The target was the bacterial small ribosomal subunit protein bS6.

Target sequence: MKKYEIMYILNANIDEETRKQVMERLHGFILANGDKIVEVNEKDWGLRDLAYEINFQSKGYYVVLTVEAENDLGVKEFERQCRIDTQNVLREMTVAL

Starting antibody Fv, with its heavy (H:) and light (L:) chains each numbered sequentially: VH: QVQLVQSGGGVVQPGRSLKLSCLASGYGFDVPVINWVKQRPGRGLEWIGRIARKNGITHYNQDFKDRFTISRDKSKNTLYLQMNSLRPEDTAVYYCARETVSYLADWGQGTLVTVSS VL: DIQMTQSPSTLSASVGDRVTITCKASENIRSFLSWYQQKPGKAPKLLIYGASSLQTGVPSRFSGSGSGTDFTLTISSLQPDDFATYYCGQSDKDPWTFGQGTKVEVK

The predicted pose of the binder on its target:
């Protein structure tokens, strides 16, 4: 069993309901691989200033996931989906722990 | 909100088969993982297994794996529970439930299956 | 498989009472513990997830606590709508397993 930490940044302009739907869809790619999301941390993060502008925006909504998995296939699919969803996802970064 | 509408139950004789359906509807996003849960009359809840809707990956409780198959319709947001070689102890209400981050957030209304001669 | 043991099996209470239901896991399940409410003829309804997080739309009189193996559901002031059967469930390891239920009934 391996552990991953994933930070992803959502477009600050999407409303709360849409943000929840985007998060559930993205998390679904990890869950569908049989992986476990141990923690979804929005409380310590959330809306924050970006270190630099992304798509002419200076703010983002930060989310940090802790994931347990037997392989990296779910995490890789999550990364791929984040790259495709350019309207909602500003950045994604994954670190093996 | 996501709604889960179940169908396909009924009364059948021992040894026969049934296929239960679970249609997910509501918002415009995919429902990623559906679980099936059994509840015998007057008893608790028993997890059967789950399926990831998008890629079809399944996980089963070993107690059910030899007779029950979870599947999906690729063209619809519909999940199935195929039950084979039914026994009287399979008489129960069967639920489908939407998984979100390892919890069963939304449940279908349940489908009664009665196995009796 | 992880055995989930609820106590009590049945609880008689009056409107306004503080109700406490316990759930013990046979192994450490961290905080992967949920509480469900079920009324006769209805599907279970999620109340608490992650041991202590309140599901949207659930009244604040419901609360959950615990981690590891010992968990508690509390109803601070029982209401008529709360007479039901309550189940705990663990989702830390497959197969997911549930307690056998606690029926809360009118005294």
């Amino acid at each position: 069993m391996k552990k991953y930490e994933i930070m992803y940044i959502l477009n600050a302009n999407i409303d709360e309901e849409t943000r929840k739907q985007v998060m559930e869809r993205l998390h679904g790619f990890i869950l569908a691989n049989g992986d476990k999301i141990v923690e979804v941390n929005e409380k310590d993060w959330g809306l924050r200033d970006l270190a630099y502008e992304i798509n002419f925006q200076s703010k983002g909504y930060y989310v940090v996931l802790t994931v347990e998995a037997e392989n990296d296939l779910g995490v890789k699919e999550f990364e791929r989906q984040c790259r495709i969803d350019t309207q909602n996802v500003l950045r994604e970064m994954t670190v093996a722990l | 909100q996501v709604q889960l509408v179940q169908s396909g139950g009924g009364v059948v004789q021992p040894g026969r088969s049934l296929k239960l359906s679970c249609l997910a509807s509501g918002y415009g996003f995919d429902v990623p993982v559906i679980n099936w849960v059994k509840q015998r009359p007057g008893r608790g809840l028993e997890w059967i297994g789950r399926i990831a809707r998008k890629n079809g990956i399944t996980h089963y409780n070993q107690d059910f794996k030899d007779r029950f198959t979870i599947s999906r319709d690729k063209s619809k947001n519909t999940l199935y529970l195929q039950m084979n070689s039914l026994r009287p102890e399979d008489t129960a209400v069967y639920y489908c439930a939407r998984e979100t981050v390892s919890y069963l957030a939304d449940w279908g209304q349940g489908t009664l299956v009665t196995v009796s001669s | 498989d992880i055995q989930m043991t609820q106590s009590p099996s049945t609880l008689s209470a009056s409107v306004g009472d503080r109700v406490t239901i316990t759930c013990k896991a046979s192994e450490n399940i961290r905080s992967f513990l949920s509480w469900y409410q079920q009324k006769p003829g209805k599907a279970p309804k999620l109340l608490i997830y992650g041991a202590s997080s309140l599901q949207t739309g659930v009244p604040s009189r419901f609360s959950g606590s615990g981690s590891g193996t010992d968990f508690t559901l509390t109803i601070s002031s029982l209401q008529p709508d709360d007479f039901a059967t309550y189940y705990c469930g663990q989702s830390d390891k497959d197969p997911w397993t549930f307690g056998q239920g606690t029926k809360v009934e009118v005294k």

All structures and effects described here were computed, by comparing predicted interfaces, and none was measured.

The first round made the substitution H:S102I in CDR-H3, where serine donated or accepted a hydrogen bond at target K36. The variant was predicted to perform far worse than the starting design, and it could not be placed reliably on the target. A branched hydrocarbon probably suited this polar spot poorly.

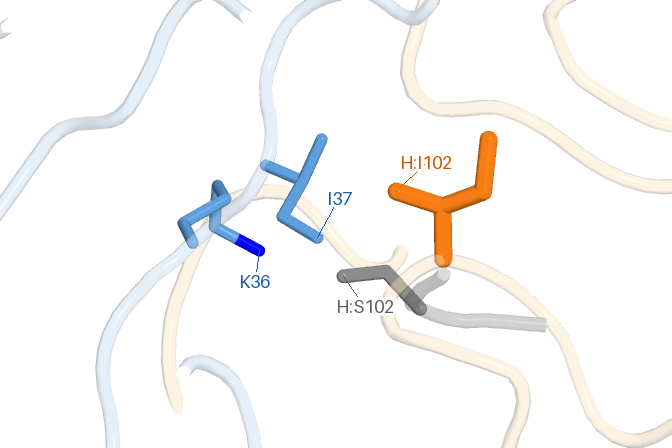
H:S102I near target K36 and I37, with the old side chain gray, the new one orange and target residues blue. Only one of the repeated predictions is pictured each time, with dashes for its possible hydrogen bonds; a bond that most other predictions lack is treated as absent in the text.

H:S102L replaced the same hydrogen-bonding serine with leucine. The expected grip was much looser than that of the current lead, still the starting design, and the binding mode was again uncertain. Moving the branch point did not help, suggesting that bulk and lack of polarity were the shared problem.

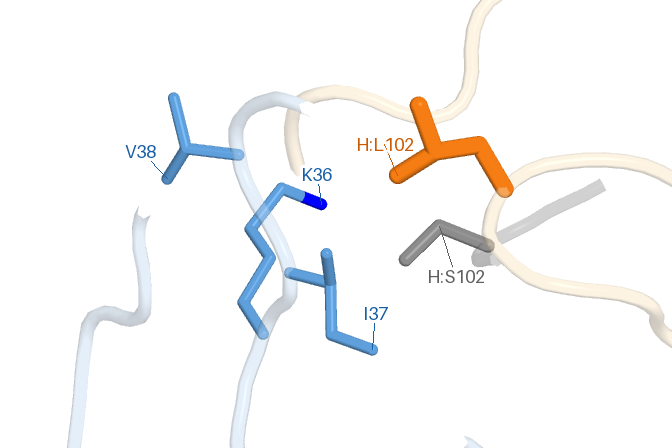
H:S102L beside target K36, I37 and V38.

Next came H:T100H, at a CDR-H3 threonine that grazed target E24. The predicted outcome was a steep decline, with no dependable model of the complex. Histidine can pair with a carboxylate, but its ring may have needed more room than the loop offered.

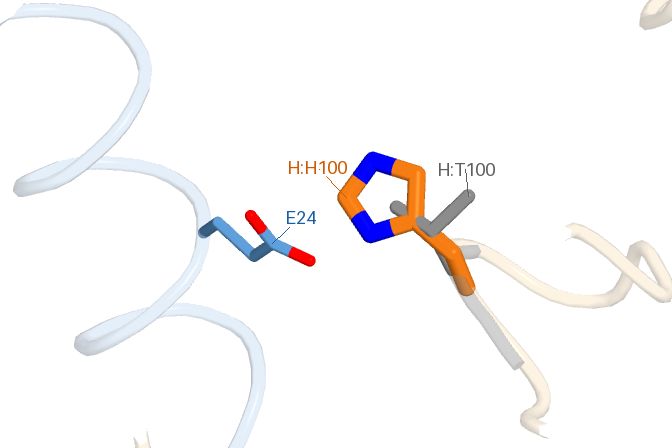
H:T100H beside target E24.

H:E99A and L:F32P were made together. The CDR-H3 glutamate had lightly touched target L31, while the CDR-L1 phenylalanine lay against K36 and V38. Predicted affinity went down. Alanine kept the faint contact, but proline only brushed V38, and H:S102 lost its hydrogen bond. New contacts from H:P32, H:N55 and H:T100 did not compensate. Losing the aromatic surface was a plausible cause, although the substitutions were not separated.

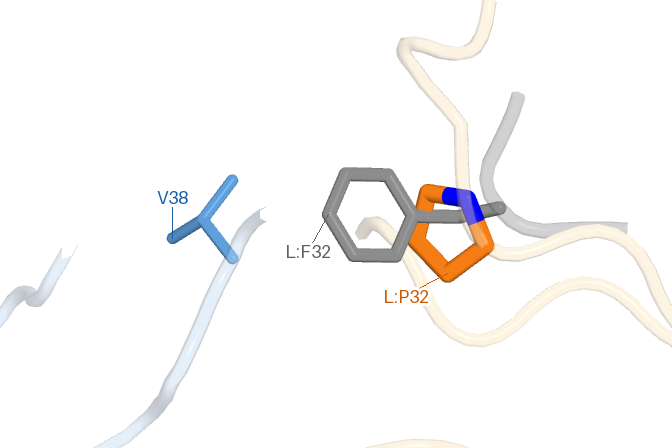
L:F32P beside target V38.

A round in CDR-H1 combined H:F29Y with H:P32E. The phenylalanine had skimmed target E24, and the proline rested on G28. In the prediction, the variant outperformed the current lead and took its place. Tyrosine lay against target R25, glutamate found no lasting partner, and H:V31 settled onto target G28 and F29, though the H:S102 hydrogen bond was lost. The loop apparently fitted the helix better, but neither substitution could be credited alone.

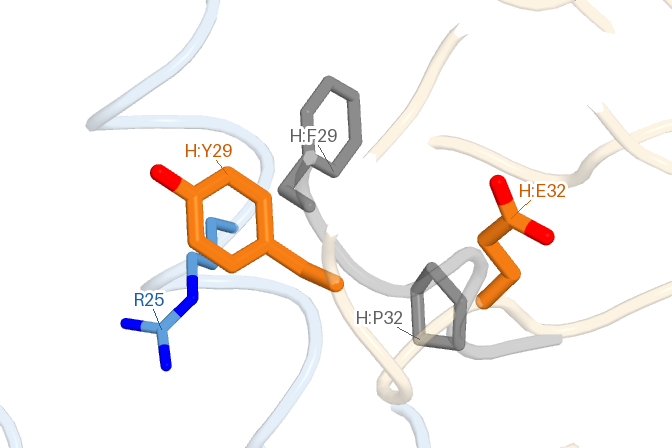
H:F29Y and H:P32E with target R25.

H:R98N removed the CDR-H3 arginine that formed a salt bridge with target E24. The modelled hold on the target was far weaker, and no trustworthy arrangement emerged. Asparagine is shorter and neutral, so it probably lacked both the reach and the charge that this glutamate called for.

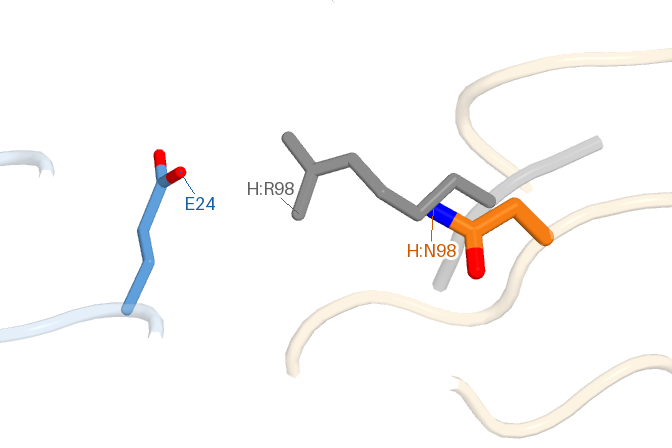
H:R98N with target E24.

The substitution L:S53W put tryptophan at a CDR-L2 position that had no persistent contact with the target. The computed result was a decline in binding. The indole did reach target K43, so the contacts did not explain the result; an added contact was not in itself an improvement.

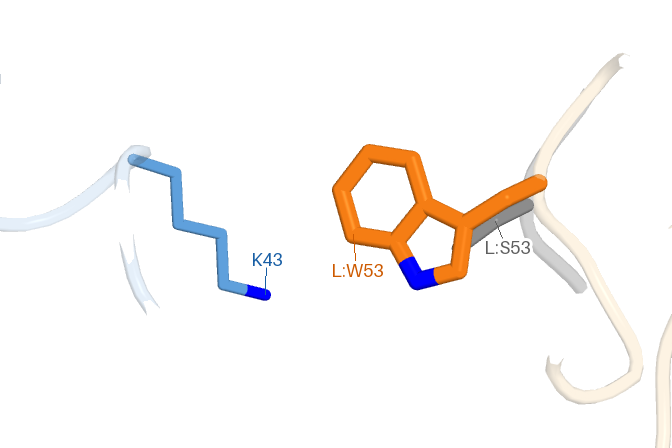
L:S53W near target K43.

H:V33A and H:V101I altered a CDR-H1 valine that met target L31 and a CDR-H3 valine that met I37. Under the pair, predicted affinity fell sharply and the binder's position became uncertain. Shrinking one side chain could have left a gap, or enlarging the other could have caused crowding; this round could not tell which.

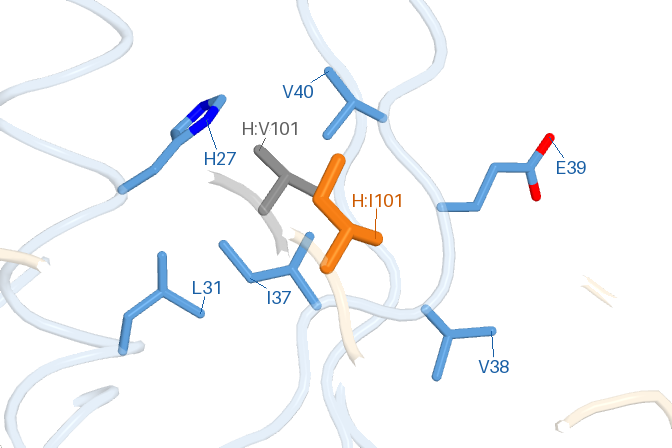
H:V101I among target H27, L31, I37 and V40.

In CDR-H2, H:A52N replaced an alanine that sat against target A32. The variant was predicted to fall far short of the current lead and gave no reliable complex. Alanine against alanine implies a close approach, which probably left little space for a larger, polar amide.

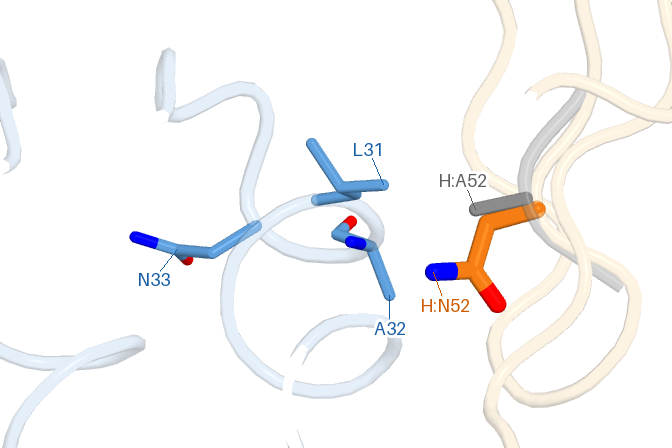
H:A52N beside target L31, A32 and N33.

H:V101I was then made alone, at the valine touching target I37. The binder was expected to grip about as tightly as the current lead, which was retained. Isoleucine contacted both I37 and V40, so this hydrophobic strand surface evidently accepted the extra carbon without rewarding it. That pointed to H:V33A, alone or in combination, as the source of the earlier pair's loss.

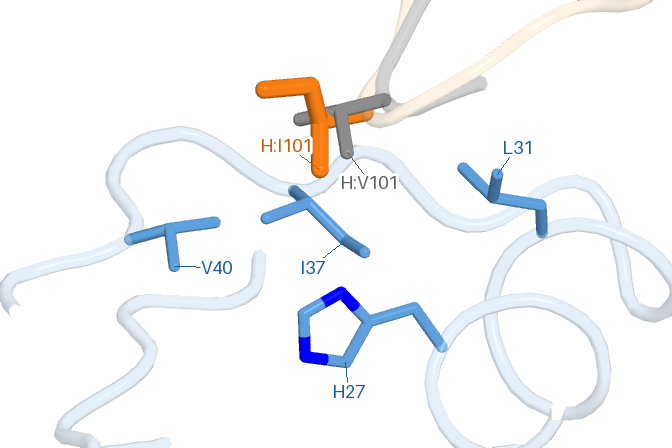
H:V101I with target H27, L31, I37 and V40.

The next round paired H:V31G with H:E99S. The CDR-H1 valine had nestled against target R25, G28 and F29, and the glutamate lightly touched L31. The predicted outcome for binding was a decline. Glycine kept only glancing contact with those helix residues, and serine had no stable partner. Target G28 leaves a hollow that valine could plausibly fill, although the change at H:99 may also have contributed.

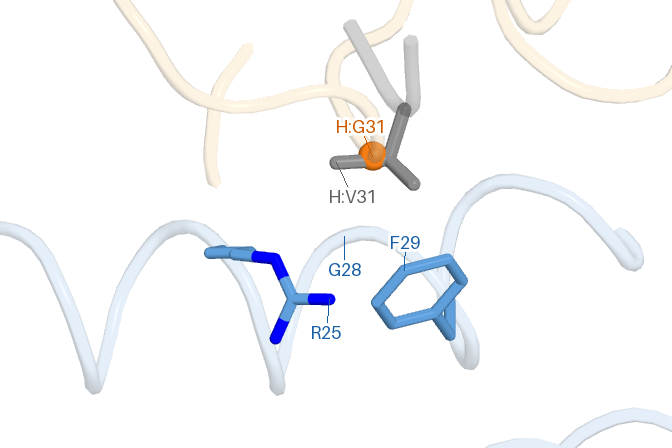
H:V31G opposite target R25, G28 and F29.

L:F32D and L:D92Q changed the phenylalanine covering target K36 and V38, along with a CDR-L3 aspartate at the fringe of K36. Computed affinity dropped steeply, and the placement was unreliable. An acid remained available near the lysine, but it probably could not replace a ring lying over valine and the lysine's hydrocarbon stem. The effect of L:D92Q was not isolated.

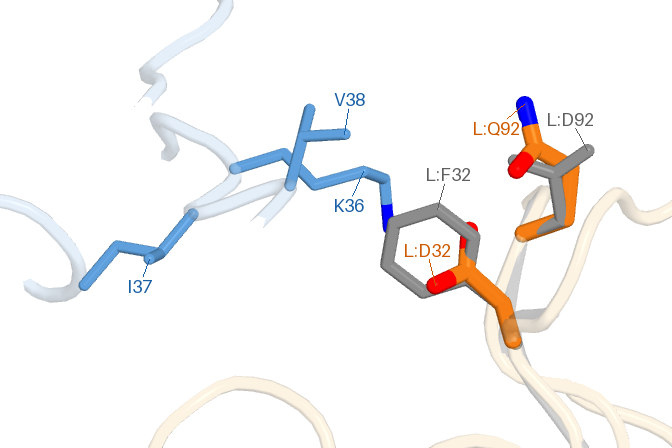
L:F32D and L:D92Q near target K36, I37 and V38.

H:Y29R exchanged the CDR-H1 tyrosine that leaned on target R25. The variant underperformed the current lead in the prediction. The new arginine made no sustained contact, perhaps because it gave up the aromatic face and brought a positive charge toward another arginine.

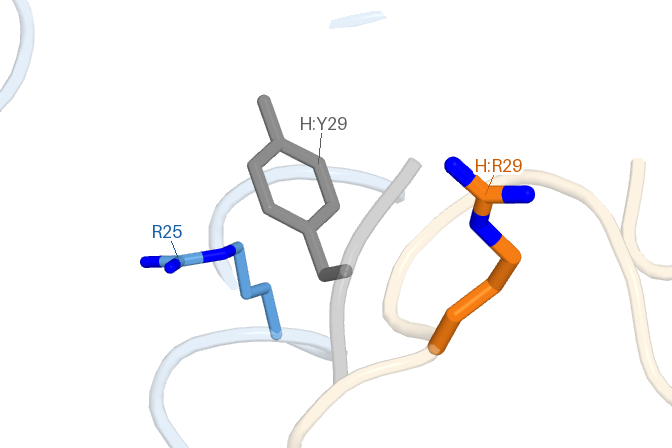
H:Y29R near target R25.

H:K54F replaced a CDR-H2 lysine that only just reached target F29. The binder was then expected to grip more tightly, and it became the current lead. The new ring lay against target F29 and E77, while neighboring H:N55 closed onto A32. Phenylalanine probably offered the target's aromatic ring a broader nonpolar partner than a flexible, charged lysine had.

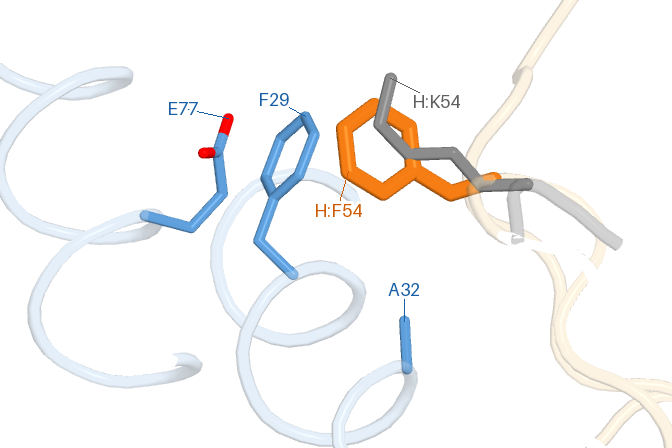
H:K54F with target F29, A32 and E77.

The adjacent substitution H:N55Y removed an asparagine that rested on target A32 and hydrogen-bonded to its backbone. The predicted outcome was a severe decline, without a credible bound arrangement. Tyrosine probably could not reproduce the short amide's geometry at the end of the helix, even though an aromatic ring had suited the position next door.

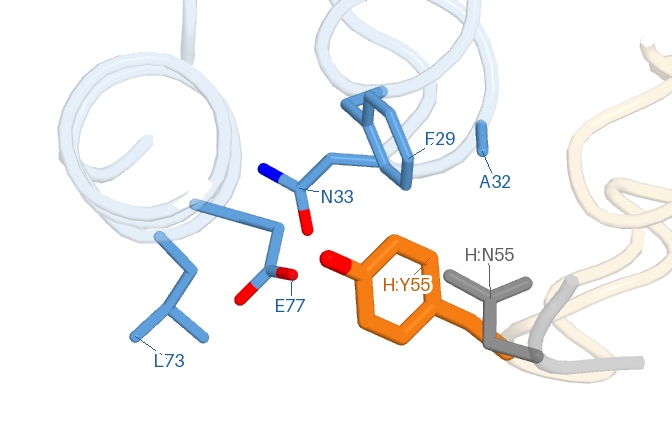
H:N55Y near target F29, A32, N33 and E77.

L:F32S and L:D92Y again replaced the ring over target K36 and V38 and the aspartate that brushed K36. Predicted affinity went far down, and the complex was poorly defined. An aromatic residue at L:92 did not make up for the one removed. Every variant lacking L:F32 had fared worse, which suggested that the ring mattered, although each also carried another substitution.

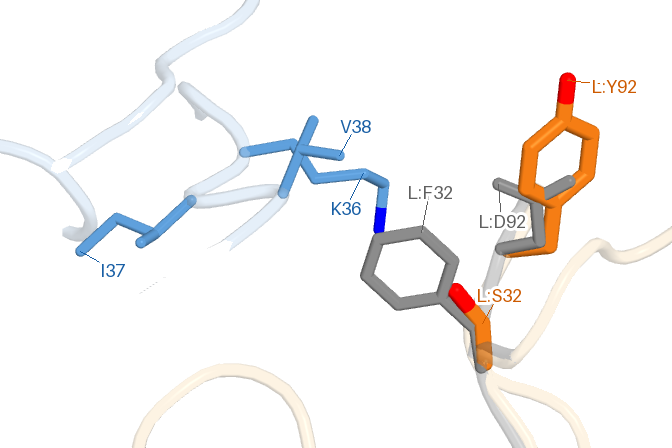
L:F32S and L:D92Y near target K36, I37 and V38.

H:E32F changed the CDR-H1 glutamate, which had no regular contact with the target. The variant was predicted to outperform the current lead and was carried forward. Phenylalanine made no steady contact either, but H:Y27 now met target V22. The benefit may have come indirectly through the shape of the loop; contacts at the substituted position did not explain it.

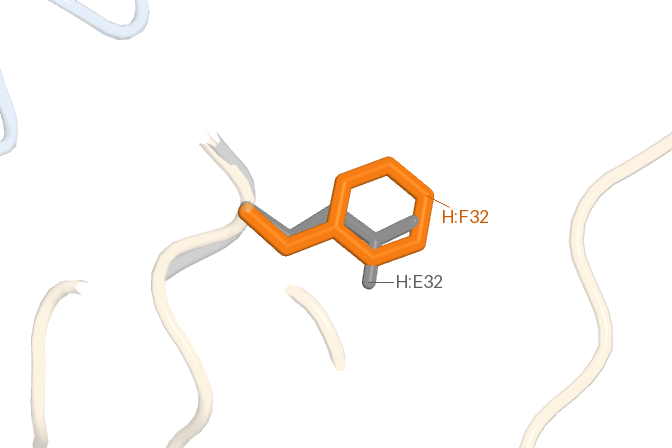
H:E32F, with no target residue close enough to be drawn.

H:D30F was combined with H:T100S. The CDR-H1 aspartate had formed a salt bridge with target R25, and the threonine lay against E24. The modelled grip was much looser than the current lead's. Phenylalanine reached target F29 and serine hydrogen-bonded to E24, but the salt bridge disappeared, as did the contacts of H:Y27 with V22 and of H:N55 with A32. The new interactions apparently did not repay these losses, and neither substitution could be blamed alone.

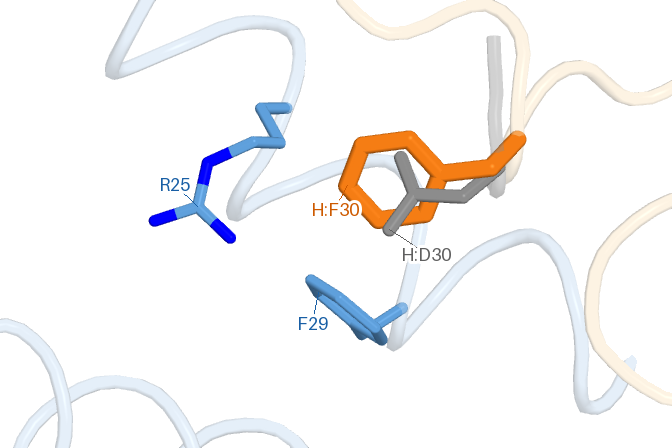
H:D30F with target R25 and F29.

The best design overall was the lead obtained with H:E32F. It differed from the start by H:F29Y, H:P32F and H:K54F, and it was predicted to bind far better, with a confidently modelled interface.

Final design: VH: QVQLVQSGGGVVQPGRSLKLSCLASGYGYDVFVINWVKQRPGRGLEWIGRIARFNGITHYNQDFKDRFTISRDKSKNTLYLQMNSLRPEDTAVYYCARETVSYLADWGQGTLVTVSS VL: DIQMTQSPSTLSASVGDRVTITCKASENIRSFLSWYQQKPGKAPKLLIYGASSLQTGVPSRFSGSGSGTDFTLTISSLQPDDFATYYCGQSDKDPWTFGQGTKVEVK

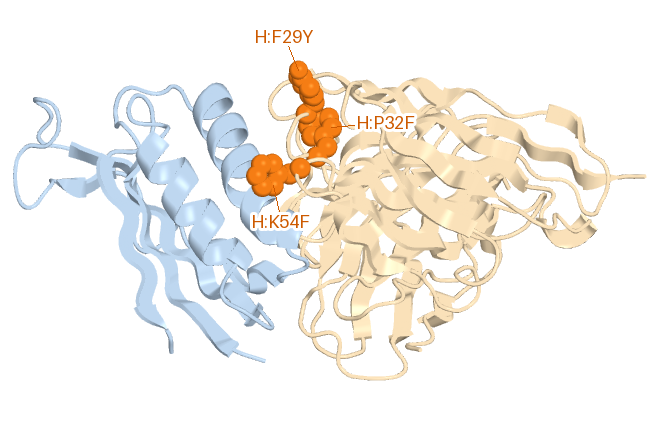
The final complex, with the target pale blue, the binder pale orange and side chains that differ from the start shown as orange spheres.

Along the target's helix, the predictions favored nonpolar packing accompanied by matched charges. H:Y27 covered Q21, V22 and R25, H:V31 fitted against R25, G28 and F29, and H:V33 met L31. H:F54 supplied an aromatic face to F29, A32 and E77. Target E24 was best served by the long, positive H:R98, with a compact H:T100 alongside, and R25 by the acidic H:D30. Near A32, the preference was for a small H:A52 and the backbone-bonding amide of H:N55. The favored CDR-H1 also carried aromatic residues at H:29 and H:32, though neither was a principal contact in the final model.

On the target's strand, the predictions favored valine or isoleucine at H:101 against I37 and V40, and the ring of L:F32 over K36 and V38. K36 also took hydrogen bonds from the L:S91 backbone and from H:S102, whose bond was present again in the final model, while L:R30 paired with target E68.

The predictions argued against larger side chains at H:52, H:55, H:100 and H:102, arginine at H:29, tryptophan at L:53 and loss of the H:R98 salt bridge. Less directly, since the evidence came from paired substitutions, they discouraged trimming H:V31 or H:V33 and replacing H:D30 or L:F32. Added bulk was most clearly favored at H:54, where a loosely engaged lysine gave way to a ring beside the target's F29.